The target is an acyltransferase from Bacteroidota, or possibly one domain of it. Its site is a largely helical surface near the start of the chain, rich in aromatic and aliphatic side chains, with lysines at the margins and a loop alongside.

The target's sequence: MSKLLIYIPFFWNYLLIKLCNGKFNSFPKISGFIFVSGRKGTLEFGERVVINSSKWANPVGLASQTRFRILQGASIKIGNNVGISSSIFVAHNSIVIEDNVNIGGGCQLLDNDFHSLDPILRLSEQDQAHIASSPIHIKNNAFIGTQCIILKGVTIGCESIVAAGSIVTKSIPDREVWGGNPARFIRRIRKEI

The starting design, a 63-residue minibinder: SEKEKELKEIGKKLFIKIFGPNYSQAALELFQKIFLDFFKDIESDEFYPPNAEDIFNFYKALA

A model of the two together, with the target as the first chain:
């Protein structure tokens, strides 16, 4: 009986990824169901990617499925040895996650404003043509805590840590811990000998 | 091949159960191709799921 529950997502997730032009050398290890949309964008996975979309494997308690929404011409590229828990990725431009990154559950990486910031344009039929977007880049070995929001144009530096529950509006340098809403510098990460 | 013929038939039965009997031939063929590609990929080394035979038997029974 338990084998039945784990077999259904395997093909469904594979189908969604293939229909959205997903590229991979090895298929990511996915627990539960994911959502993928965006027929004209690109989605790329490196080696040894792990995606946890299952309520059973998410100890933090956010019960959302992992979602990749790729708008026309946008891209999401995920490197090697990346771990993702129940998180939402919306790309209007690009989202790049380098090697050895871990993203905690309930995160949202949003490289765009979804709407124009001009209230007249936002109420008009031209709203979608005036959405600002700017790339998100999570550099190697960064750790993103649970329930974080990463906004457009943000680069998270190598080995940096975003504390759980943070809203990151500005780029974070390498090897620093940031947290809060908006996220602020907390401390530098030092290598112990 | 004999395995490919069997997988196409299983895929067709599964497709019709999911989407109903009124389907485009192009949609069926795309689904069947992806279904065949899936079993090719899960037979490769280091694929996470249990052995490919168990997955095949599951979808054969489901169809």
């Amino acid at each position: 009986m338990s084998k039945l529950l784990i077999y259904i997502p395997f093909f469904w997730n594979y189908l969604l990824i293939k229909l959205c032009n997903g590229k991979f050398n090895s298929f990511p290890k996915i627990s539960g169901f994911i959502f993928v949309s965006g027929r004209k964008g690109t989605l790329e996975f490196g080696e040894r990617v792990v995606i946890n979309s299952s309520k059973w494997a998410n100890p933090v308690g956010l019960a959302s499925q992992t979602r990749f929404r790729i708008l026309q011409g946008a891209s999401i590229k995920i490197g090697n040895n990346v771990g993702i828990s129940s998180s939402i990725f919306v790309a209007h431009n690009s989202i790049v996650i380098e090697d050895n990154v871990n993203i905690g559950g309930g995160c949202q990486l949003l490289d765009n404003d979804f709407h124009s910031l001009d209230p007249i344009l936002r109420l008009s039929e031209q709203d979608q043509a005036h959405i600002a977007s700017s790339p998100i880049h999570i550099k190697n070995n960064a750790f993103i805590g649970t329930q974080c929001i990463i906004l457009k144009g943000v680069t998270i530096g190598c080995e940096s840590i975003v504390a759980a529950g943070s809203i990151v509006t500005k780029s974070i340098p390498d090897r620093e811990v940031w947290g809060g809403n908006p996220a602020r510098f907390i401390r530098r990460i030092r290598k112990e000998i | 091949s004999e395995k490919e013929k069997e997988l196409k038939e299983i895929g067709k039965k599964l497709f019709i159960k999911i989407f109903g009997p009124n389907y485009s031939q192009a949609a069926l063929e795309l689904f069947q191709k992806i279904f065949l590609d899936f079993f090719k990929d899960i037979e490769s080394d280091e694929f996470y799921p249990p052995n490919a035979e168990d997955i095949f038997n599951f979808y054969k029974a489901l169809a």

Binder helix 2 lies against target Phe10, Phe11, Tyr14, Leu15, Lys18 and Leu19, while helix 3 covers the stretch from target Lys3 to Phe11. Every structure and outcome here comes from computed predictions, and none from measurement. Each round mutates the current lead, the best design so far, and is judged against it.

We begin with binder Phe35, in helix 2, which rests against target Phe11. Is predicted binding lower or higher after Phe35Tyr? Lower, so the starting design stays. The variant cannot be placed reliably on the target, leaving no new contacts to inspect. Tyrosine adds only a hydroxyl, which suggests that this spot has little tolerance for a polar group.

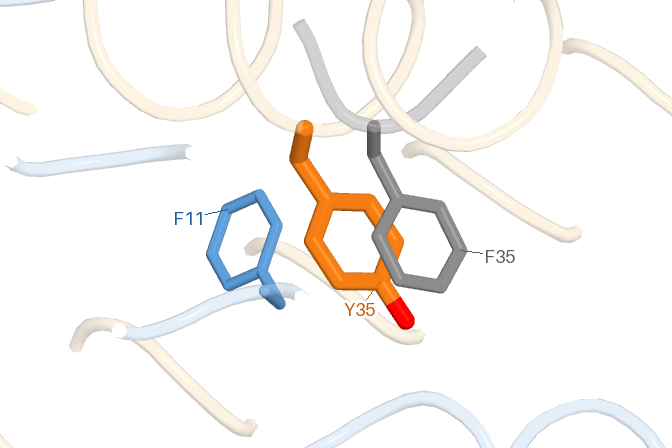
Phe35Tyr beside target Phe11, with the old side chain gray, the new one orange and the target's residues blue. These views use one predicted model apiece and draw its polar contacts as dashes; some don't hold up in repeat predictions, and the text doesn't count them.

Binder Leu30, in the same helix, just grazes target Leu19. Is the Leu30Phe variant expected to gain or lose affinity? It loses affinity in the prediction and is set aside. Its position on the target is uncertain, but a rigid, bulkier ring may fit poorly at this edge.

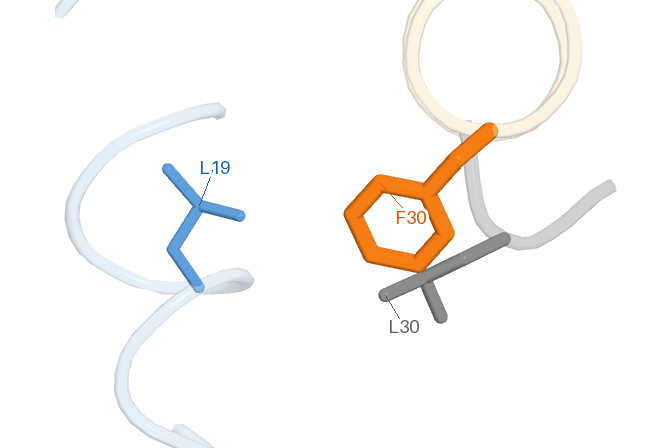
Leu30Phe with target Leu19.

In helix 3, binder Tyr59 leans on target Phe11 and hydrogen-bonds to the backbone of target Tyr7 and Ile8. Does Tyr59Phe weaken the interaction? No, the predicted interaction tightens, and this becomes the current lead.

The ring keeps its contact with Phe11, while the hydrogen bonds go with the hydroxyl. Elsewhere, binder Ile42 reaches target Phe10 and binder Phe58 reaches target Lys3, though packing is lost between binder Ile34 and target Phe11, and between binder Asp37 and target Tyr14. Burying a hydroxyl means stripping away its water, and these hydrogen bonds may not repay that cost.

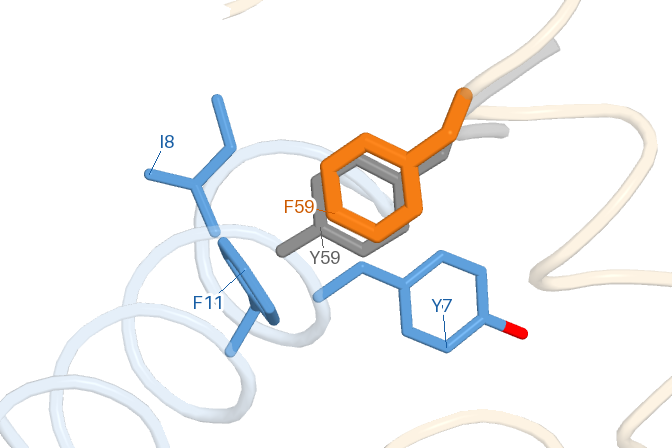
Tyr59Phe with target Tyr7, Ile8 and Phe11.

Binder Ile42 in helix 2 and Pro49 in helix 3 both touch target Phe10, while binder Leu62, late in helix 3, has no lasting contact. Is it true that Ile42Tyr + Pro49Leu + Leu62Glu would leave binding unaffected? No, predicted binding drops sharply, and the lead stands. No dependable complex emerges. Crowding around Phe10 is plausible, but so is harm from losing the proline or adding a charge.

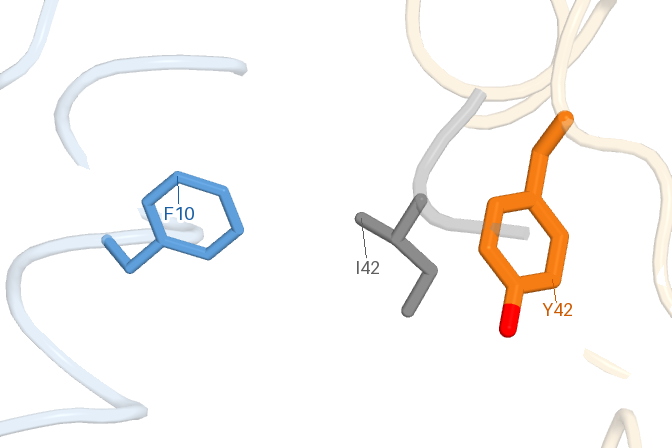
Ile42Tyr, overlaid on the earlier design's pose, with target Phe10.

Along binder helix 2, Leu30 now sits against target Leu19, Phe35 against target Phe11, and Phe38 among target Phe10, Phe11 and Tyr14. In the computational model, does Leu30Ala + Phe35His + Phe38Leu tighten or loosen the complex? It loosens the modelled complex greatly and is dropped. The binder finds no clear placement. Each replacement is smaller or more polar, so together they probably remove too much hydrophobic surface.

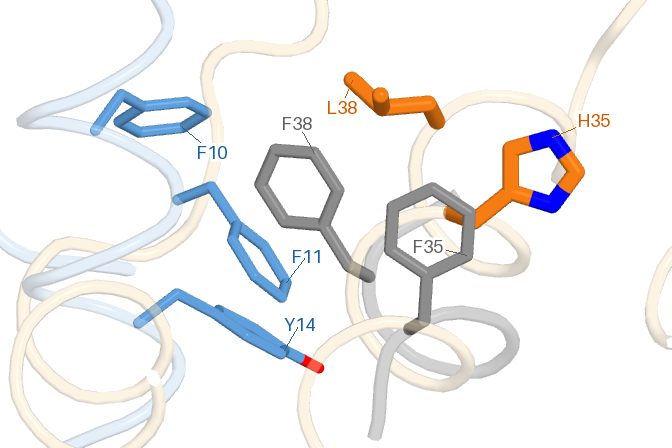
Phe38Leu and Phe35His, overlaid on the earlier design's pose, with target Phe10, Phe11 and Tyr14.

Neither binder Phe47, in the loop before helix 3, nor Asn51, within that helix, holds a steady contact with the target. Is Phe47Asn + Asn51Leu favourable or unfavourable for binding? Favourable, by prediction, and both mutations join the current lead. Leu51 brushes target Tyr7 and Asn47 has no regular partner, so the contacts explain little. Perhaps it helps to move hydrophobic bulk from the loop toward the interface.

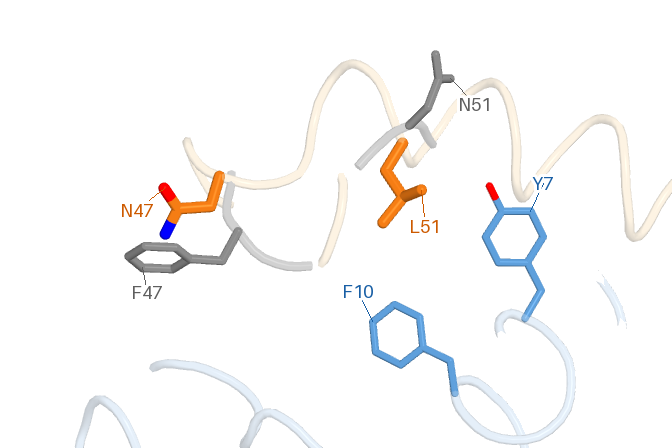
Phe47Asn + Asn51Leu with target Tyr7 and Phe10.

Binder Ile34, in helix 2, touches target Tyr14, Leu15, Lys18 and Leu19, while binder Phe35 and Phe38 meet the target's aromatic cluster of Phe10, Phe11 and Tyr14. Is binding lower or higher after Ile34Val + Phe35Tyr + Phe38Gln? It is predicted to be far lower, so we keep the lead. There is no trustworthy structure to read. Phe35Tyr has already hurt alone, and a shorter residue at 34 and a polar one at 38 may compound the damage.

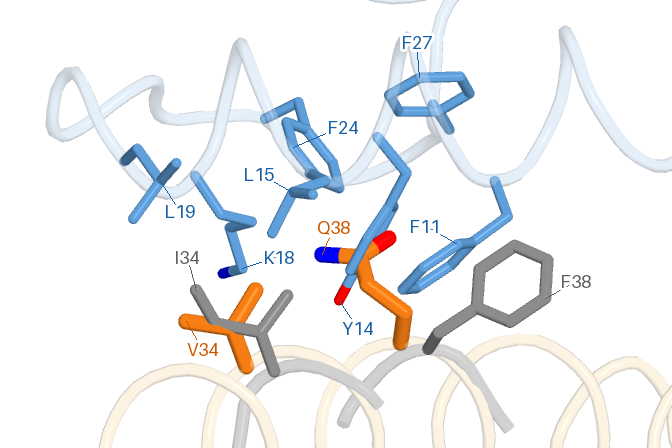
Phe38Gln and Ile34Val, overlaid on the earlier design's pose, with target residues including Phe11, Tyr14, Leu15 and Leu19.

Binder Ile55, in helix 3, spans target Tyr7 and Phe10, whereas binder Glu4, in helix 1, has no stable contact. Does the Glu4Asp + Ile55Ala variant gain or lose affinity compared with the current lead? It loses predicted affinity and is not kept. Ala55 still touches Tyr7 but falls short of Phe10, and Asp4 remains unengaged. Suspicion falls on position 55, though this pair alone cannot settle it.

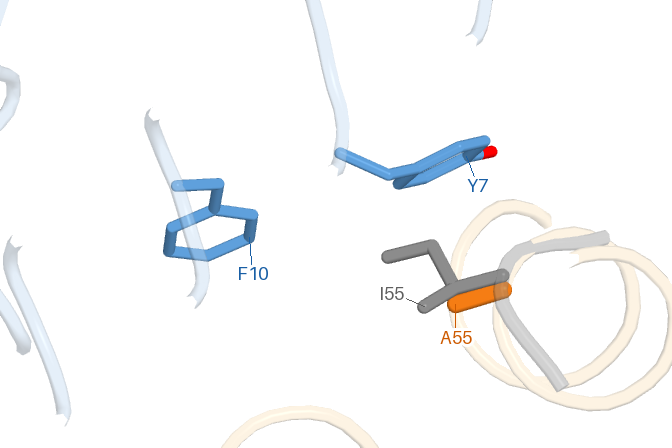
Ile55Ala with target Tyr7 and Phe10.

Binder Asp41, in helix 2, lies against target Tyr14 and hydrogen-bonds to it. Binder Ile55 contacts target Tyr7 and Phe10, and binder Leu62 now skims target Ile8. Does Asp41Ser + Ile55Lys + Leu62Phe weaken the interaction? Yes, the computed interaction weakens greatly, and the lead is unchanged. The binding geometry is unresolved. A charge in isoleucine's nonpolar niche is a likely cost, although either other mutation could contribute.

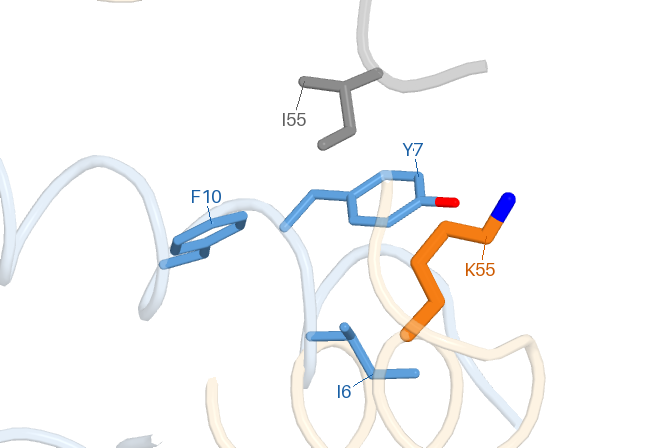
Ile55Lys, overlaid on the earlier design's pose, with target Ile6, Tyr7 and Phe10.

Binder Asp54, in helix 3, forms a salt bridge with target Lys3 and both touches and hydrogen-bonds to target Tyr7. Binder Phe35 and Phe38 still face the aromatic cluster. Is it true that Phe35Tyr + Phe38His + Asp54Leu would leave binding unaffected? No, predicted binding falls steeply, and the variant is discarded. The model settles on no convincing arrangement. The set puts polarity against hydrophobic rings and removes a lysine's charged partner, and both probably count against it.

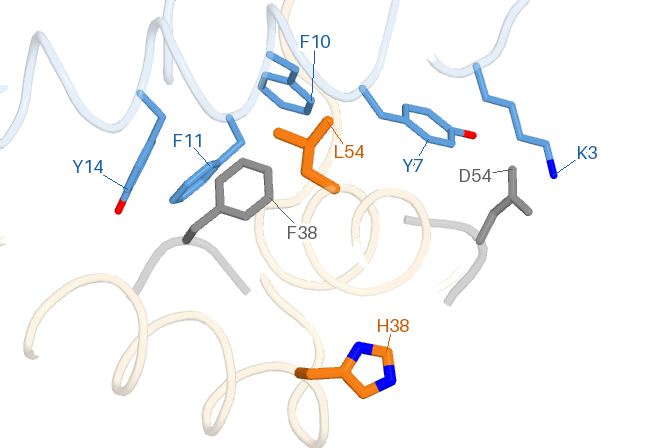
Phe38His and Asp54Leu, overlaid on the earlier design's pose, with target Lys3, Tyr7, Phe10, Phe11 and Tyr14.

Return to binder Ile55, between target Tyr7 and Phe10. In the model, does Ile55Ala by itself tighten or loosen the complex? It loosens the modelled complex, so isoleucine stays. Again alanine keeps Tyr7 and loses Phe10. This mutation is thus enough to cause a loss without Glu4Asp, probably because a methyl group cannot reach both rings.

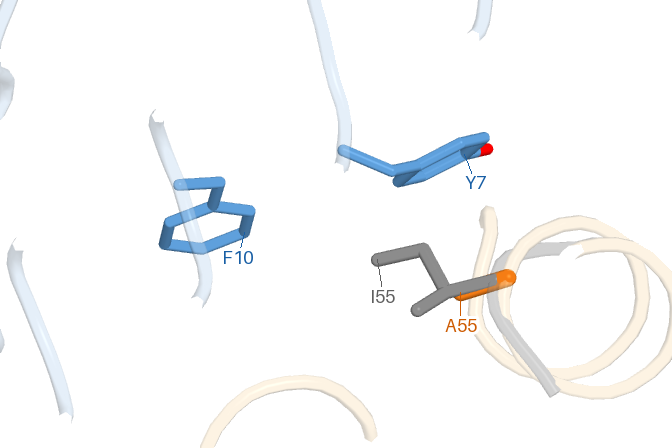
Ile55Ala beside target Tyr7 and Phe10.

Recall that binder Asp41 hydrogen-bonds to target Tyr14, binder Leu51 lightly touches target Tyr7, and binder Ile55 bridges target Tyr7 and Phe10. Is Asp41Phe + Leu51Phe + Ile55Glu favourable or unfavourable for binding? Strongly unfavourable in the prediction, and none of it is retained. Without a credible pose we can only infer why. Glutamate, like lysine earlier, brings charge to hydrophobic position 55, while Phe41 cannot make aspartate's side-chain hydrogen bond.

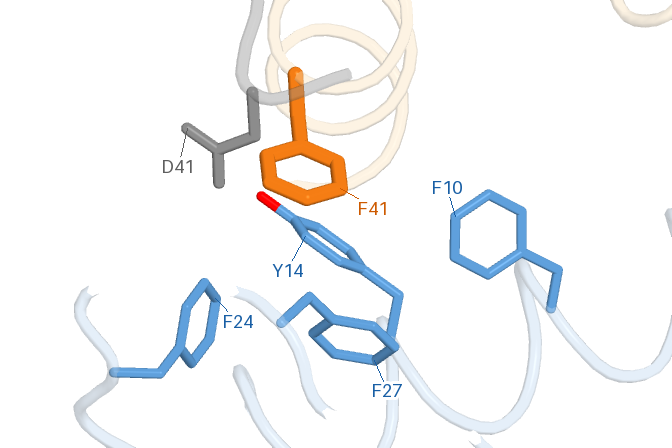
Asp41Phe with target Phe10, Tyr14, Phe24 and Phe27.

Binder Ser44, at the end of helix 2, has no persistent contact with the target. Is binding lower or higher after Ser44Lys? Neither; predicted binding is essentially the same, and the lead keeps its serine. Lys44 finds no partner either, presumably remaining in solvent. A backbone hydrogen bond appears between binder Phe38 and target Tyr14, with no evident benefit.

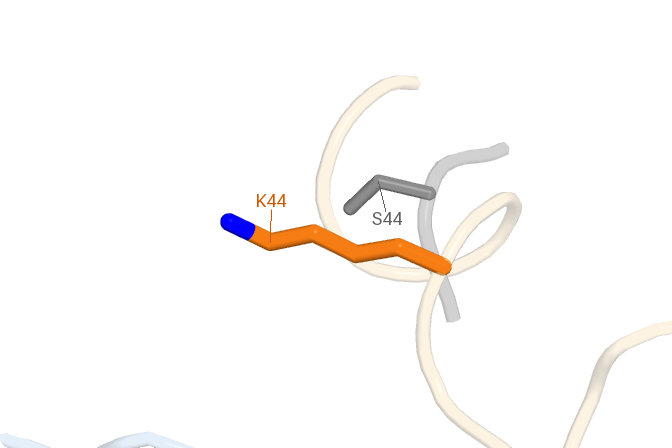
Ser44Lys, with no target residue near enough to draw.

Binder Gly11, in helix 1, does not steadily engage the target, while binder Ile55 meets target Tyr7 and Phe10. Does the Gly11Ala + Ile55Ala variant gain or lose affinity? It is predicted to lose affinity, and the lead holds. Ala11 adds no contact, and Ala55 once more lets go of Phe10. Alanine usually suits a helix better than glycine, but any such benefit apparently fails to cover the loss at 55.

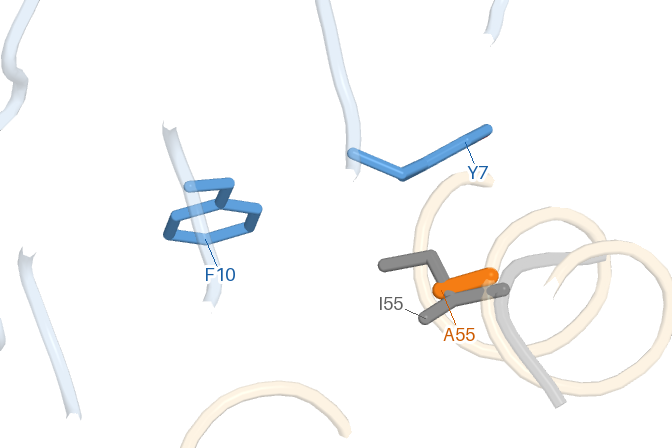
Ile55Ala shown with target Tyr7 and Phe10.

Now take binder Pro21 in the first loop, Lys40 in helix 2 and Pro49 at the start of helix 3, none in steady contact with the target in the current lead. Does Pro21Asp + Lys40Asp + Pro49Lys weaken the interaction? No, the computed interaction tightens, and all three are carried forward.

The new residues make no lasting contacts themselves. However, binder Asp45 now rests against target Ser26, and binder Phe38 gains the backbone hydrogen bond to target Tyr14. That bond also came with the neutral Ser44Lys, so it is a doubtful explanation. Altered backbone freedom or surface charge may help the binder settle, but no single mutation can be credited.

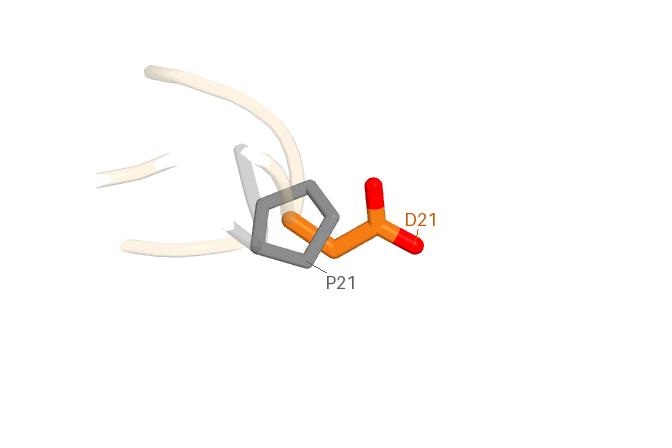
Pro21Asp, with no target residue close enough to show.

Binder Phe31, in helix 2, lies against target Phe11 and Leu15. Is it true that Phe31Trp would leave binding unaffected? Yes, predicted binding is essentially unaffected, and phenylalanine remains. Tryptophan meets the same partners, although binder Ile34 loses touch with target Lys18. There seems to be room for a larger ring, but no reward for it.

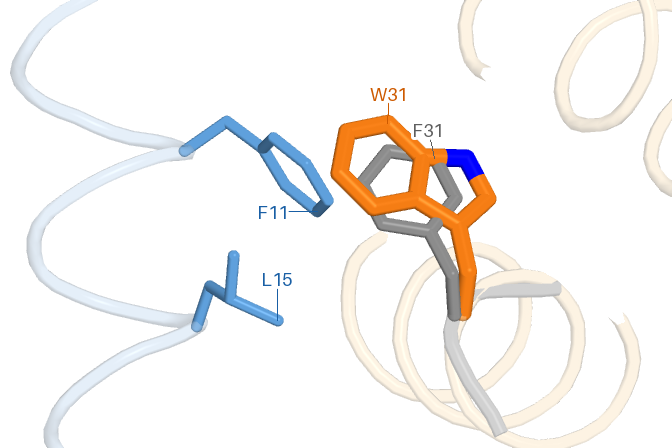
Phe31Trp with target Phe11 and Leu15.

Binder Phe58, in helix 3, nestles among target Lys3, Leu4, Tyr7 and Ile8. In the model, does Phe58Trp tighten or loosen the complex? It loosens the modelled complex and is left behind. Tryptophan keeps those neighbours, but binder Leu62 loses its contact with target Ile8. The wider ring may nudge the end of the helix away.

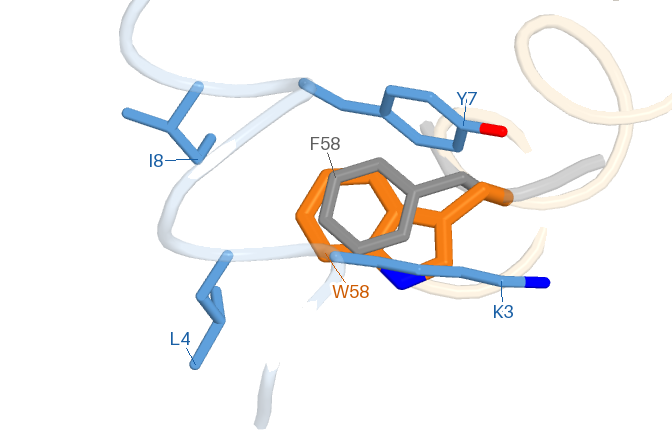
Phe58Trp with target Lys3, Leu4, Tyr7 and Ile8.

Binder Asp45, in the loop after helix 2, touches and hydrogen-bonds to target Ser26. Binder Asp54 pairs with target Lys3 and Tyr7, and binder Leu62 rests on target Ile8. Is Asp45Ser + Asp54Glu + Leu62His favourable or unfavourable for binding? It is predicted to be highly unfavourable, and the lead stays.

The binder shifts on the target. Ser45 and His62 have no steady partners, and Glu54 only grazes target Leu4. Binder Leu14, Leu51 and Ile55 pick up packing against target Phe11, Tyr7 and Ile8, respectively. Meanwhile, binder Phe38 and Asn47 lose their hydrogen bonds to target Tyr14 and Ser26, and binder Tyr48 leaves target Phe10. The replaced residues may together hold the binder in register, something the new hydrophobic contacts seem unable to make up for.

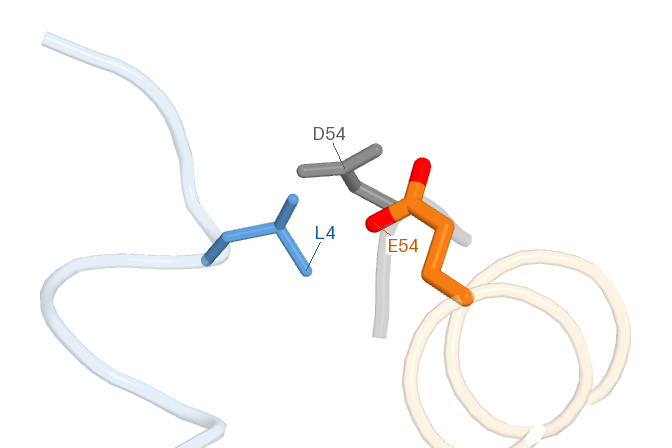
Asp54Glu with target Leu4, the old binder overlaid on the new pose.

The best design overall therefore carries Tyr59Phe, Phe47Asn + Asn51Leu, and Pro21Asp + Lys40Asp + Pro49Lys. It is predicted to bind far better than the start, and its interface is modelled with confidence.

Its sequence: SEKEKELKEIGKKLFIKIFGDNYSQAALELFQKIFLDFFDDIESDENYKPLAEDIFNFFKALA

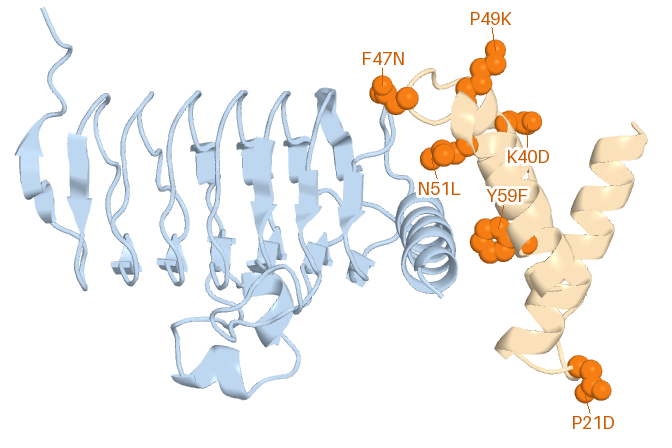
The whole final complex, with the target pale blue, the binder pale orange and the side chains that differ from the start as orange spheres.

So what does this target want from a binder? The predictions favour a closely fitted hydrophobic face across two helices. On binder helix 2, Phe31, Phe35 and Phe38, supported by aliphatic Leu30, Ile34 and Ile42, cover the target from Phe10 to Leu19. On helix 3, they favour a nonpolar residue at 55 long enough to reach both target Tyr7 and Phe10, and phenylalanine at 58 and 59, with Leu62 alongside at target Ile8.

Around that core, the favoured design keeps polar links: binder Asp54 to target Lys3 and Tyr7, binder Asp41 to target Tyr14, binder Asp45 and Asn47 to target Ser26, and binder Tyr48 to the backbone of target Phe27 and Pro28. No round isolates the worth of any one of them. Positions with no direct contact also deserve attention, since two of the predicted gains come from there.

The predictions argue against a ring hydroxyl at binder 35 or 59, phenylalanine at 30, tryptophan at 58 and alanine at 55. Less directly, because the evidence comes from combined mutations, they also argue against a charge at 55 and a smaller or more polar residue at 38.